Researcher: Q40 on the target catches my eye first. It sits in a loop beside an exposed strand, and several binder residues meet there. The target is a DUF1542 domain-containing protein from Bacillales, and the binder is a nanobody. Both chains are numbered sequentially from their first residue.
Target sequence: TQGKAAIDAIQVDATVKPKANQAIEVKAEDTKESIDQSDQLTAEEKTEALAMIKQITDQAKQGITDATTTAEVEKAKAQGLDAFDNIQIDLTEKQKAIEELETALD
Starting binder: EVQLVESGGGLVQAGGSLRLSCAASGSGFSTSNVGWYRQAPGKQRVVVASILSGGIILYSNSVKGRFTISRDNAKNTVYLQMNSLKPEDTAVYYCWLRSRNGRDYWGQGTQVTVSS

The predicted pose of the binder on its target:
Amino acid sequence: TQGKAAIDAIQVDATVKPKANQAIEVKAEDTKESIDQSDQLTAEEKTEALAMIKQITDQAKQGITDATTTAEVEKAKAQGLDAFDNIQIDLTEKQKAIEELETALD
Amino acid sequence: EVQLVESGGGLVQAGGSLRLSCAASGSGFSTSNVGWYRQAPGKQRVVVASILSGGIILYSNSVKGRFTISRDNAKNTVYLQMNSLKPEDTAVYYCWLRSRNGRDYWGQGTQVTVSS
């Protein structure tokens, strides 16, 4: 009885994974929206950012799917949310080209 | 309506450091894209670094690894930590904010001069 109760206690509540997946999706959409509102990125740089967002989303959802405890779900969720905040994009090509054109027009 | 006030500029020797601050007035800072542009004499104003409202950080390649942008939404403030400064970094640095409505706001600018 004690062993069965302990085993049952480690099972993930049916609502935990859907809520964690929703949090990941909301963050992904917020991140995509900020890219759409930016005109500092080239089309190529936007494509790179969107690919990174997709990769982070897929990895976080897989981690949530694979989790077998509530703690593991929360860890996978937290790691995924943090990964969105660590996306960095170099602007070198766009900025250099704009600066060179403007200098030539002077 | 948003007003931006920069501080922290000045004269520094090559290899030195400065930290710029920009305080924003008004509402909506946390949902805005914010950042720093600079304008060297005879050149156009160009982006140095920005933080999009979704958290993505953008750096010009010329400053990556040397400059760090950060924001404090509780204080409505964006910062630019400038390390390993070079004479080429000499410029007027402008705080920039783009509201969710797409309107741009600019600070008055703060001079950064890096002597060799």
What surrounds Q40, and how far can we trust it?

Modeller: The binder's Y37 and S50 hydrogen-bond to Q40, while its L58 and W96 pack against it. Nearby, the binder's CDR2 runs along the target strand I87 to L91, pairing backbone to backbone. Its CDR3 arginines, R98 and R100, face the target acids D39 and E33. All structures and binding outcomes here are computed, not measured in a laboratory.

Researcher: The starting design is the baseline. First step, in CDR3: would you expect R to W at position 100 to help this binder engage the target?

Modeller: No, it is predicted to hinder engagement, so the baseline stays. R100 forms a salt bridge with target E33. With W100 the model settles on no reliable arrangement, so there are no new contacts to read. A likely reason is that tryptophan has no positive charge to offer E33.

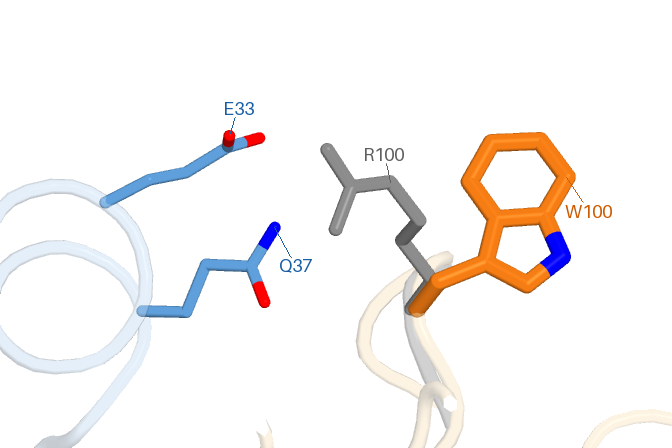
R to W at position 100, laid onto the earlier design's pose, near target E33 and Q37; old side chain gray, new one orange, target residues blue. Here and below, any dashes link polar atoms that lie close in one sampled model; the text counts only contacts that most of the models share.

Researcher: Next, two changes in CDR2: I to R at position 57 and Y to I at position 59. Is this binder improved by the pair?

Modeller: It appears so, and by a large predicted margin; both changes enter the baseline. Both positions keep their backbone pairing with the target strand. R57 adds a side-chain hydrogen bond to the backbone of target D85 and packs on Q88, which I59 also touches. The longer, polar arginine probably helps, but the pair is tested together, so neither change earns the credit alone.

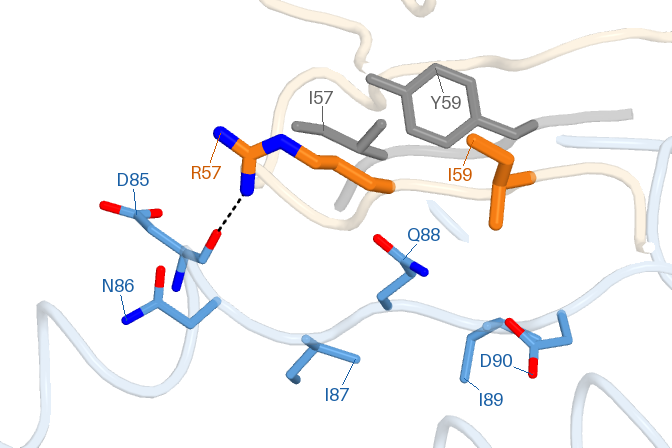
I to R at position 57 and Y to I at position 59, with target D85, N86, I87, Q88, I89 and D90.

Researcher: In CDR1, classify N to S at position 33: affinity-enhancing, affinity-reducing or neutral?

Modeller: Affinity-enhancing, by prediction, so S33 joins the baseline. The contacts don't explain it well. N33 hydrogen-bonds to the backbone of target S34, and S33 holds nothing lasting. The R100 salt bridge with E33 also disappears, while the backbone of the binder's G54 gains a hydrogen bond to target T31.

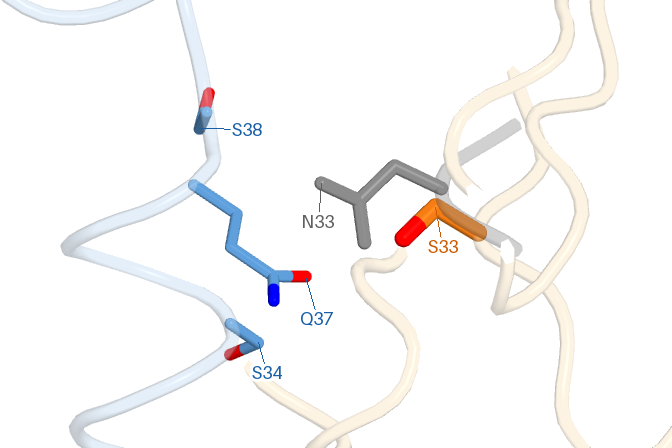
N to S at position 33, with target S34, Q37 and S38.

Researcher: Now three changes: R to I at position 57, I to Y at position 59, and S to P at position 99 in CDR3. Is the set favourable for binding the target?

Modeller: No, strongly unfavourable in the predictions; the baseline keeps R57, I59 and S99. The strand pairing survives, but the side-chain hydrogen bond from position 57 to the backbone of D85 goes, and the binder's L52 loses its packing on target I35. Position 99 has no firm target contact before or after. Losing arginine's polar reach may matter, though the three changes can't be separated.

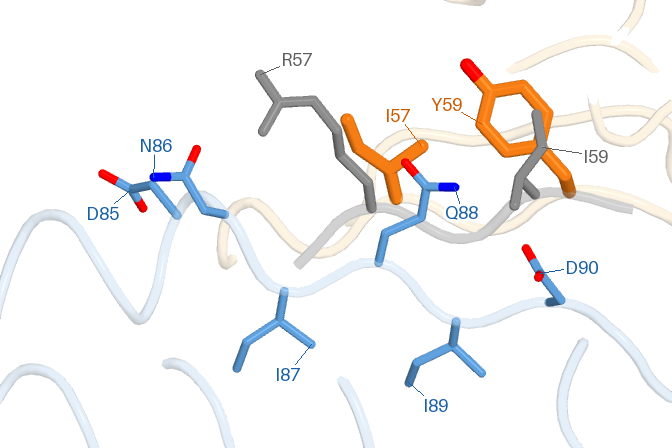
R to I at position 57 and I to Y at position 59, with target D85, N86, I87, Q88, I89 and D90.

Researcher: Another three: S to N at position 33, I to V at position 56 in CDR2, and W to F at position 96 in CDR3. True or false: together they make a weaker binder of the target.

Modeller: False; the binder is predicted to become stronger, and all three changes carry forward. N33 regains its hydrogen bond to the backbone of S34. V56 keeps I87 but gives up T31 and I35, and F96 only grazes Q40, where W96 packs. Elsewhere, R100 recovers its salt bridge with E33 and R98 gains a hydrogen bond to the backbone of Q37, while G54 loses T31. The recovered polar contacts may outweigh the lost packing, but no single change can be credited.

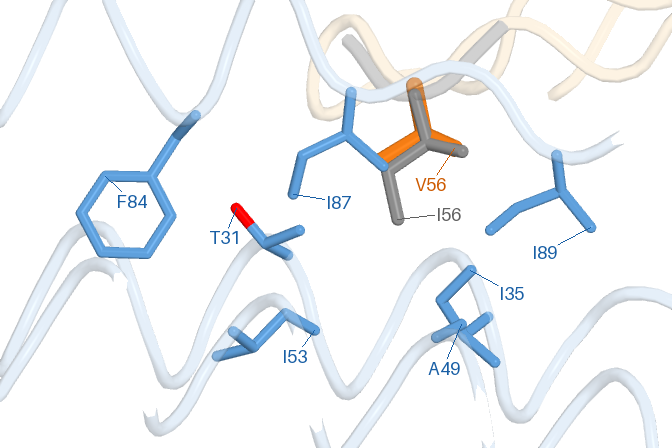
I to V at position 56, with target T31, I35, A49, I53, F84, I87 and I89.

Researcher: At the CDR2 tip, does the binder bind the target better with G to Q at position 54?

Modeller: Yes, better, by prediction, and Q54 enters the baseline. G54 offers only a backbone hydrogen bond to target K27. Q54 keeps that, adds a side-chain hydrogen bond to K27, and packs on D30 and T31. I59 loses its packing on D90. The gain plausibly comes from giving a polar patch a polar side chain where there was none.

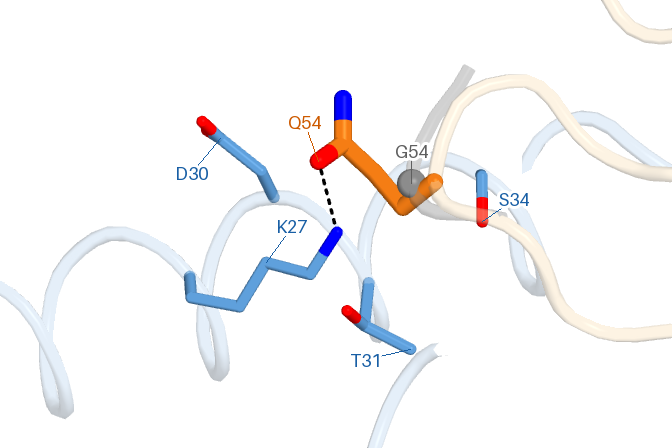
G to Q at position 54, with target K27, D30, T31 and S34.

Researcher: Would you expect R to P at position 98, in CDR3, to help the binder engage the target?

Modeller: No, it is predicted to hinder engagement severely, so R98 stays. R98 forms a salt bridge with target D39 and hydrogen-bonds to the backbone of Q37, despite lying near the like-charged K96. With P98 the predicted binder sits differently, and the proline merely brushes target M52. Proline can't replace arginine's charge, which probably contributes.

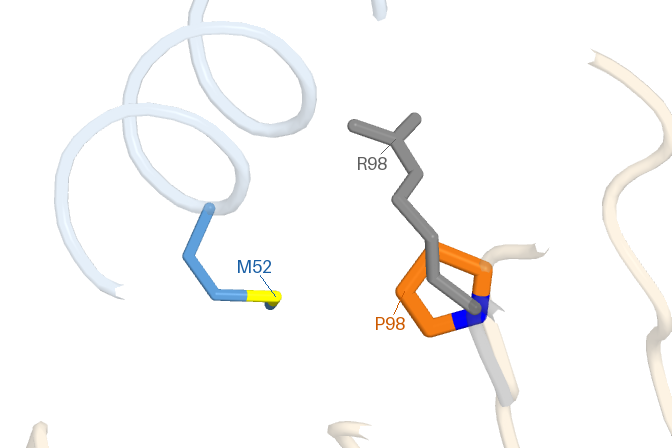
R to P at position 98, with the old binder laid onto the new pose, near target M52.

Researcher: Is this binder improved by I to W at position 59?

Modeller: It appears not; predicted binding worsens, and I59 remains in the baseline. W59 keeps the strand pairing and even hydrogen-bonds to target Q88, while V56 gains packing on I89. Against that, R57 loses its packing on Q88. Tryptophan's bulk may crowd its neighbour, but the contacts alone don't settle it.

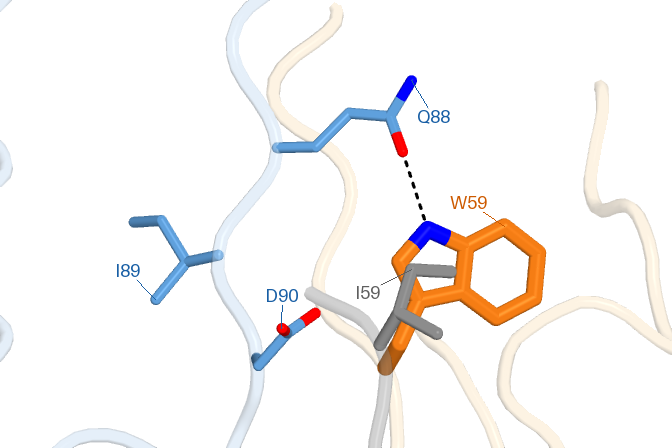
I to W at position 59, with target Q88, I89 and D90.

Researcher: Classify L to N at position 52, in CDR2.

Modeller: Affinity-reducing, with a large predicted loss; L52 stays. L52 packs on target S34 and I35, whereas N52 only hydrogen-bonds to S34. The pose shifts, and the side-chain contacts of N33 with S34, R98 with Q37 and R100 with E33 all go. A polar side chain is probably a poor substitute beside greasy I35.

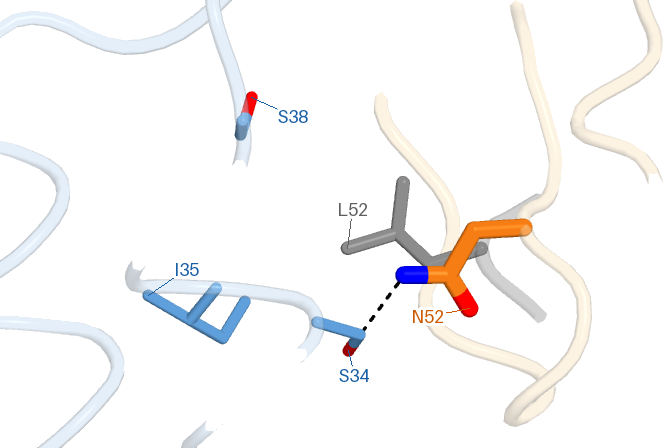
L to N at position 52, with target S34, I35 and S38.

Researcher: Three CDR2 changes at once: S to H at position 50, L to V at position 52, and I to Q at position 59. Could you say whether they are favourable?

Modeller: Unfavourable, and heavily so in the predictions; the baseline is unchanged. The binder takes a different pose. H50 leaves Q40 for target M52 and Q55, V52 packs on E48 and M52 instead of S34 and I35, and Q59 has only faint contact with N86 and Q88, without the strand pairing. The original site is largely abandoned, but the step can't say which change is responsible.

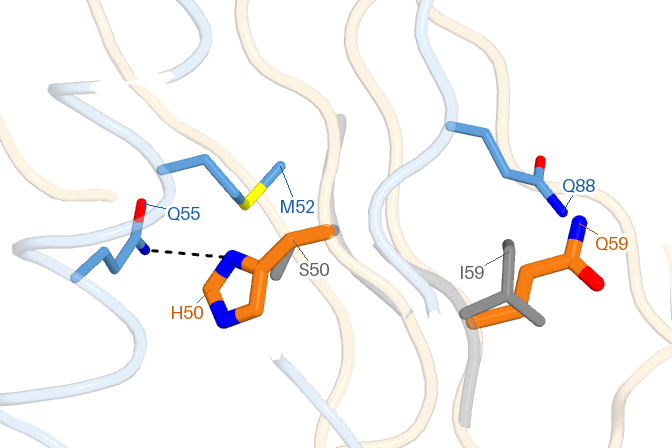
S to H at position 50 and I to Q at position 59, with the old binder laid onto the new pose, near target M52, Q55 and Q88.

Researcher: True or false: R to N at position 98 makes the binder a weaker binder of the target.

Modeller: False; its predicted binding barely shifts, and with no gain the baseline keeps R98. But the pose is different: N98 gives up D39 and the backbone of Q37, and lightly touches target A51 and Q55. The similar outcome therefore doesn't show that asparagine can do arginine's job at the original site.

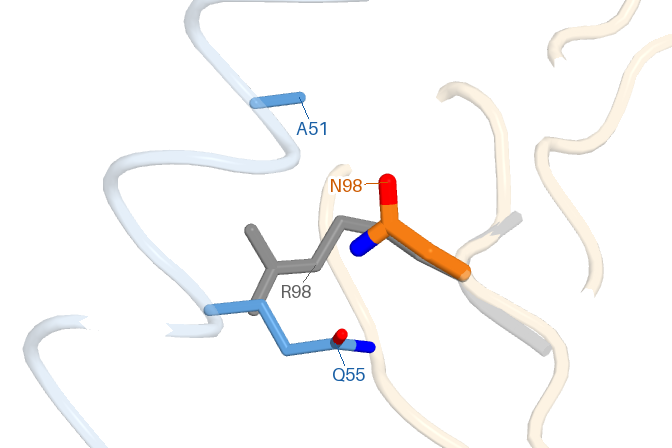
R to N at position 98, with the old binder laid onto the new pose, near target A51 and Q55.

Researcher: Does the binder bind better with three CDR2 changes: S to N at position 50, G to H at position 55, and L to F at position 58?

Modeller: No, much worse, by prediction; none is kept. In the baseline S50 hydrogen-bonds to Q40, G55 lightly meets D85 and I87, and L58 packs on Q40, L41, I89 and L91. The variant yields no dependable pose, so its new contacts are unknown. All three side chains are larger, which may strain a close fit, but the blame can't be divided.

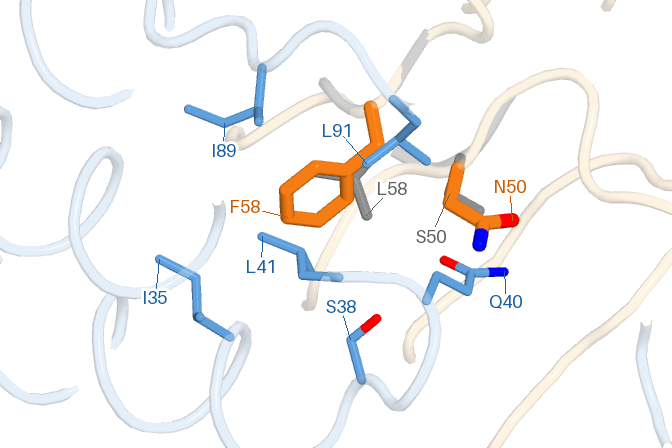
S to N at position 50 and L to F at position 58, laid onto the earlier design's pose, with target I35, S38, Q40, L41, I89 and L91.

Researcher: Would you expect Q to N at position 54 to help?

Modeller: No, it should hinder engagement greatly, according to the predictions, so Q54 stays. N54 gives up K27, D30 and T31 for a hydrogen bond to target S34. The pose shifts, costing N33 its bond to S34, L52 its packing on I35 and R57 its bond to D85. Asparagine has the same amide group on a shorter side chain, so reach is the likely problem.

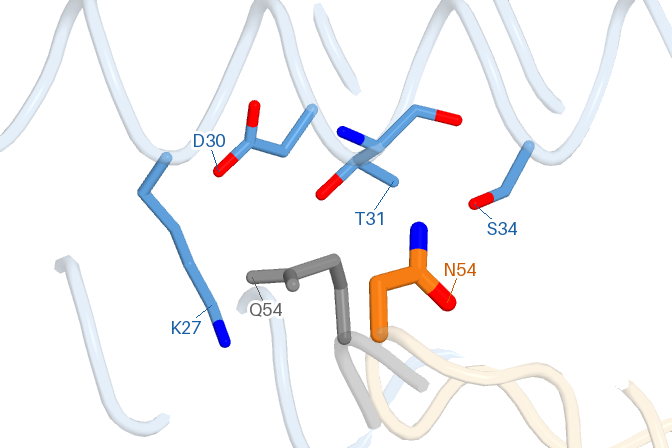
Q to N at position 54, with target K27, D30, T31 and S34.

Researcher: Is the binder improved by V to I at position 56?

Modeller: It appears not; predicted binding worsens, and V56 stays. Oddly, I56 packs on target I35, I87 and I89, where V56 packs on I87 alone. More greasy contact doesn't bring a better prediction here, and the contacts don't explain why.

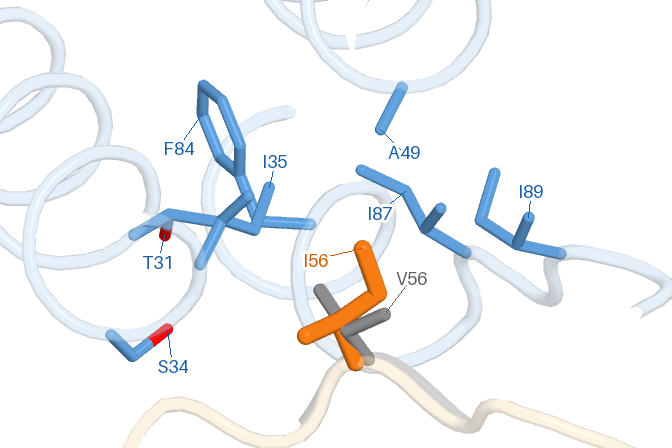
V to I at position 56, with target T31, S34, I35, A49, F84, I87 and I89.

Researcher: Classify R to D at position 98.

Modeller: Affinity-reducing, by prediction; R98 is retained. D98 loses D39 and Q37, and the binder moves to a different pose where D98 just skims target A51 and Q55. Reversing the charge would set acid against acid at D39, a plausible reason for leaving the original site.

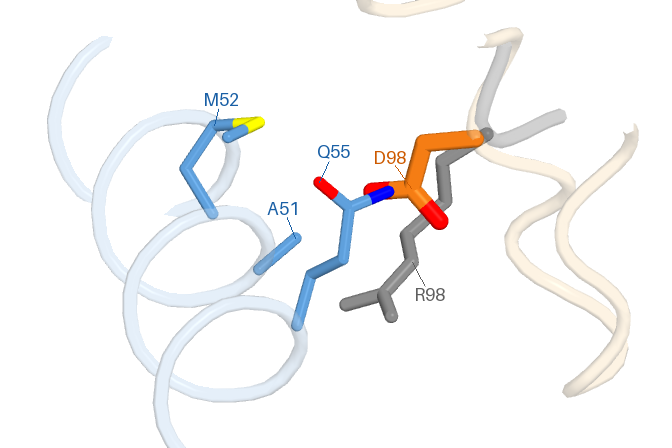
R to D at position 98, with the old binder laid onto the new pose, near target A51, M52 and Q55.

Researcher: Are L to R at position 52 and L to I at position 58 favourable together?

Modeller: No, very unfavourable in the predictions; both leucines stay. L52 packs on S34 and I35, and L58 on Q40, L41, I89 and L91. The model finds no trustworthy pose for the variant. Putting a charge at position 52, beside I35, is a likely burden, but the effect of I58 remains unresolved.

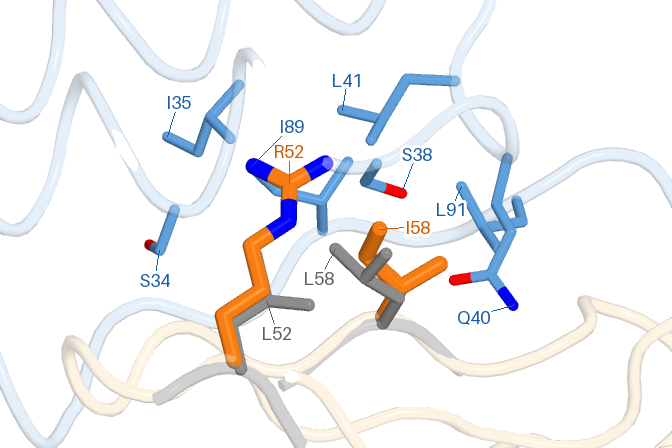
L to R at position 52 and L to I at position 58, laid onto the earlier design's pose, with target S34, I35, S38, Q40, L41, I89 and L91.

Researcher: True or false: S to K at position 50 makes the binder weaker.

Modeller: True; it is predicted to become far weaker, so S50 stays. S50 hydrogen-bonds to Q40, and K50 leaves no pose the model can vouch for. Lysine is much larger and charged, and probably doesn't suit the space serine fills.

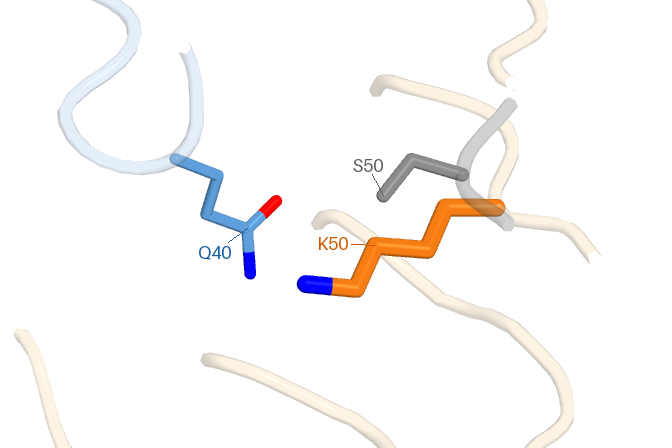
S to K at position 50, with target Q40.

Researcher: Does the binder bind better with L to V at position 58 and R to S at position 100?

Modeller: No, far worse, by prediction; L58 and R100 stay. V58 still packs on L41 and L91 but loses Q40 and I89. S100 keeps its backbone hydrogen bond to Q37 but not the salt bridge with E33. The pose shifts, and R57 loses D85 and Q88. Less greasy surface and a missing charge may both contribute; the step can't weigh them.

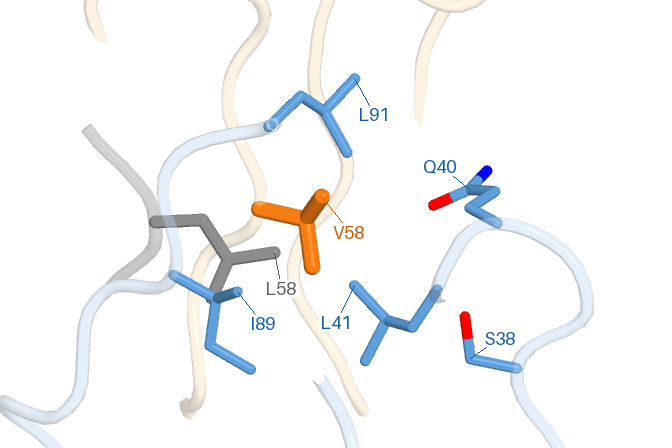
L to V at position 58, with target S38, Q40, L41, I89 and L91.

Researcher: Would you expect N to Y at position 33 to help?

Modeller: No, it is predicted to hinder engagement badly, and N33 stays. N33 hydrogen-bonds to the backbone of S34; Y33 gives no pose firm enough to interpret. Tyrosine's size is the probable difficulty.

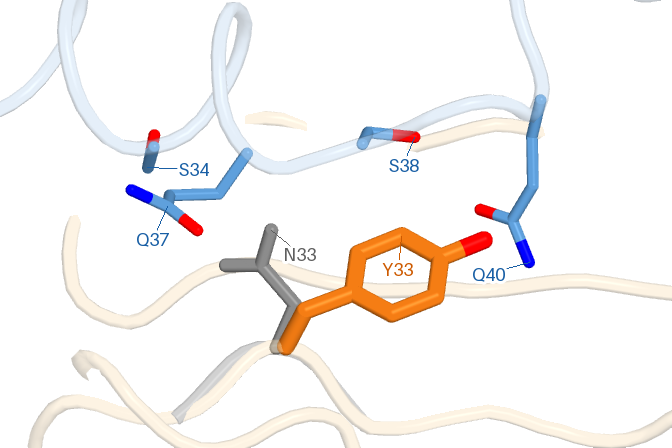
N to Y at position 33, laid onto the earlier design's pose, with target S34, Q37, S38 and Q40.

Researcher: Which design stands as the best overall?

Modeller: The baseline after G to Q at position 54. It differs from the start by Q54, V56, R57, I59 and F96, and is predicted to bind far better.
Final binder: EVQLVESGGGLVQAGGSLRLSCAASGSGFSTSNVGWYRQAPGKQRVVVASILSQGVRLISNSVKGRFTISRDNAKNTVYLQMNSLKPEDTAVYYCFLRSRNGRDYWGQGTQVTVSS

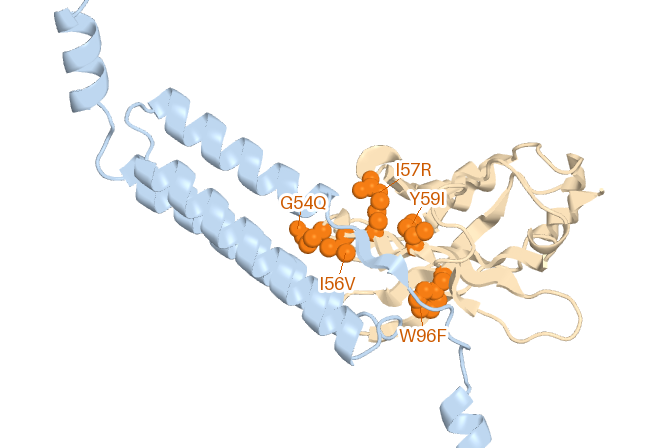
The whole final complex, target pale blue and binder pale orange, with the side chains that differ from the start as orange spheres.

Researcher: What does this target want from a binder?

Modeller: The predictions favor a CDR2 that pairs with the strand I87 to L91 and places the right side chain at each position. Position 54 wants glutamine, long enough to reach K27, D30 and T31; glycine and asparagine both fare worse. Position 52 wants a greasy leucine against I35, and asparagine there is costly. Position 50 favors small serine by Q40, and lysine is to be avoided. Position 56 favors valine over isoleucine, for reasons the contacts don't show.

Some preferences are less certain. R57 and I59 do well as a pair; only tryptophan is tested alone against I59, and it does worse. Leucine at position 58 looks preferable to phenylalanine, isoleucine or valine, but each of those arrives with other changes. F96 is never isolated.

In CDR3, arginines suit the acids: R98 for D39 and R100 for E33. Proline and aspartate at position 98 are disfavored, while asparagine matches arginine only in another pose. Tryptophan at position 100 does worse in the starting design, and serine is tested only alongside V58. Position 33 tolerates small polar asparagine or serine, but not tyrosine. Overall, the predictions favor keeping the strand pairing, matching charge to charge, and avoiding bulk at positions 33 and 50.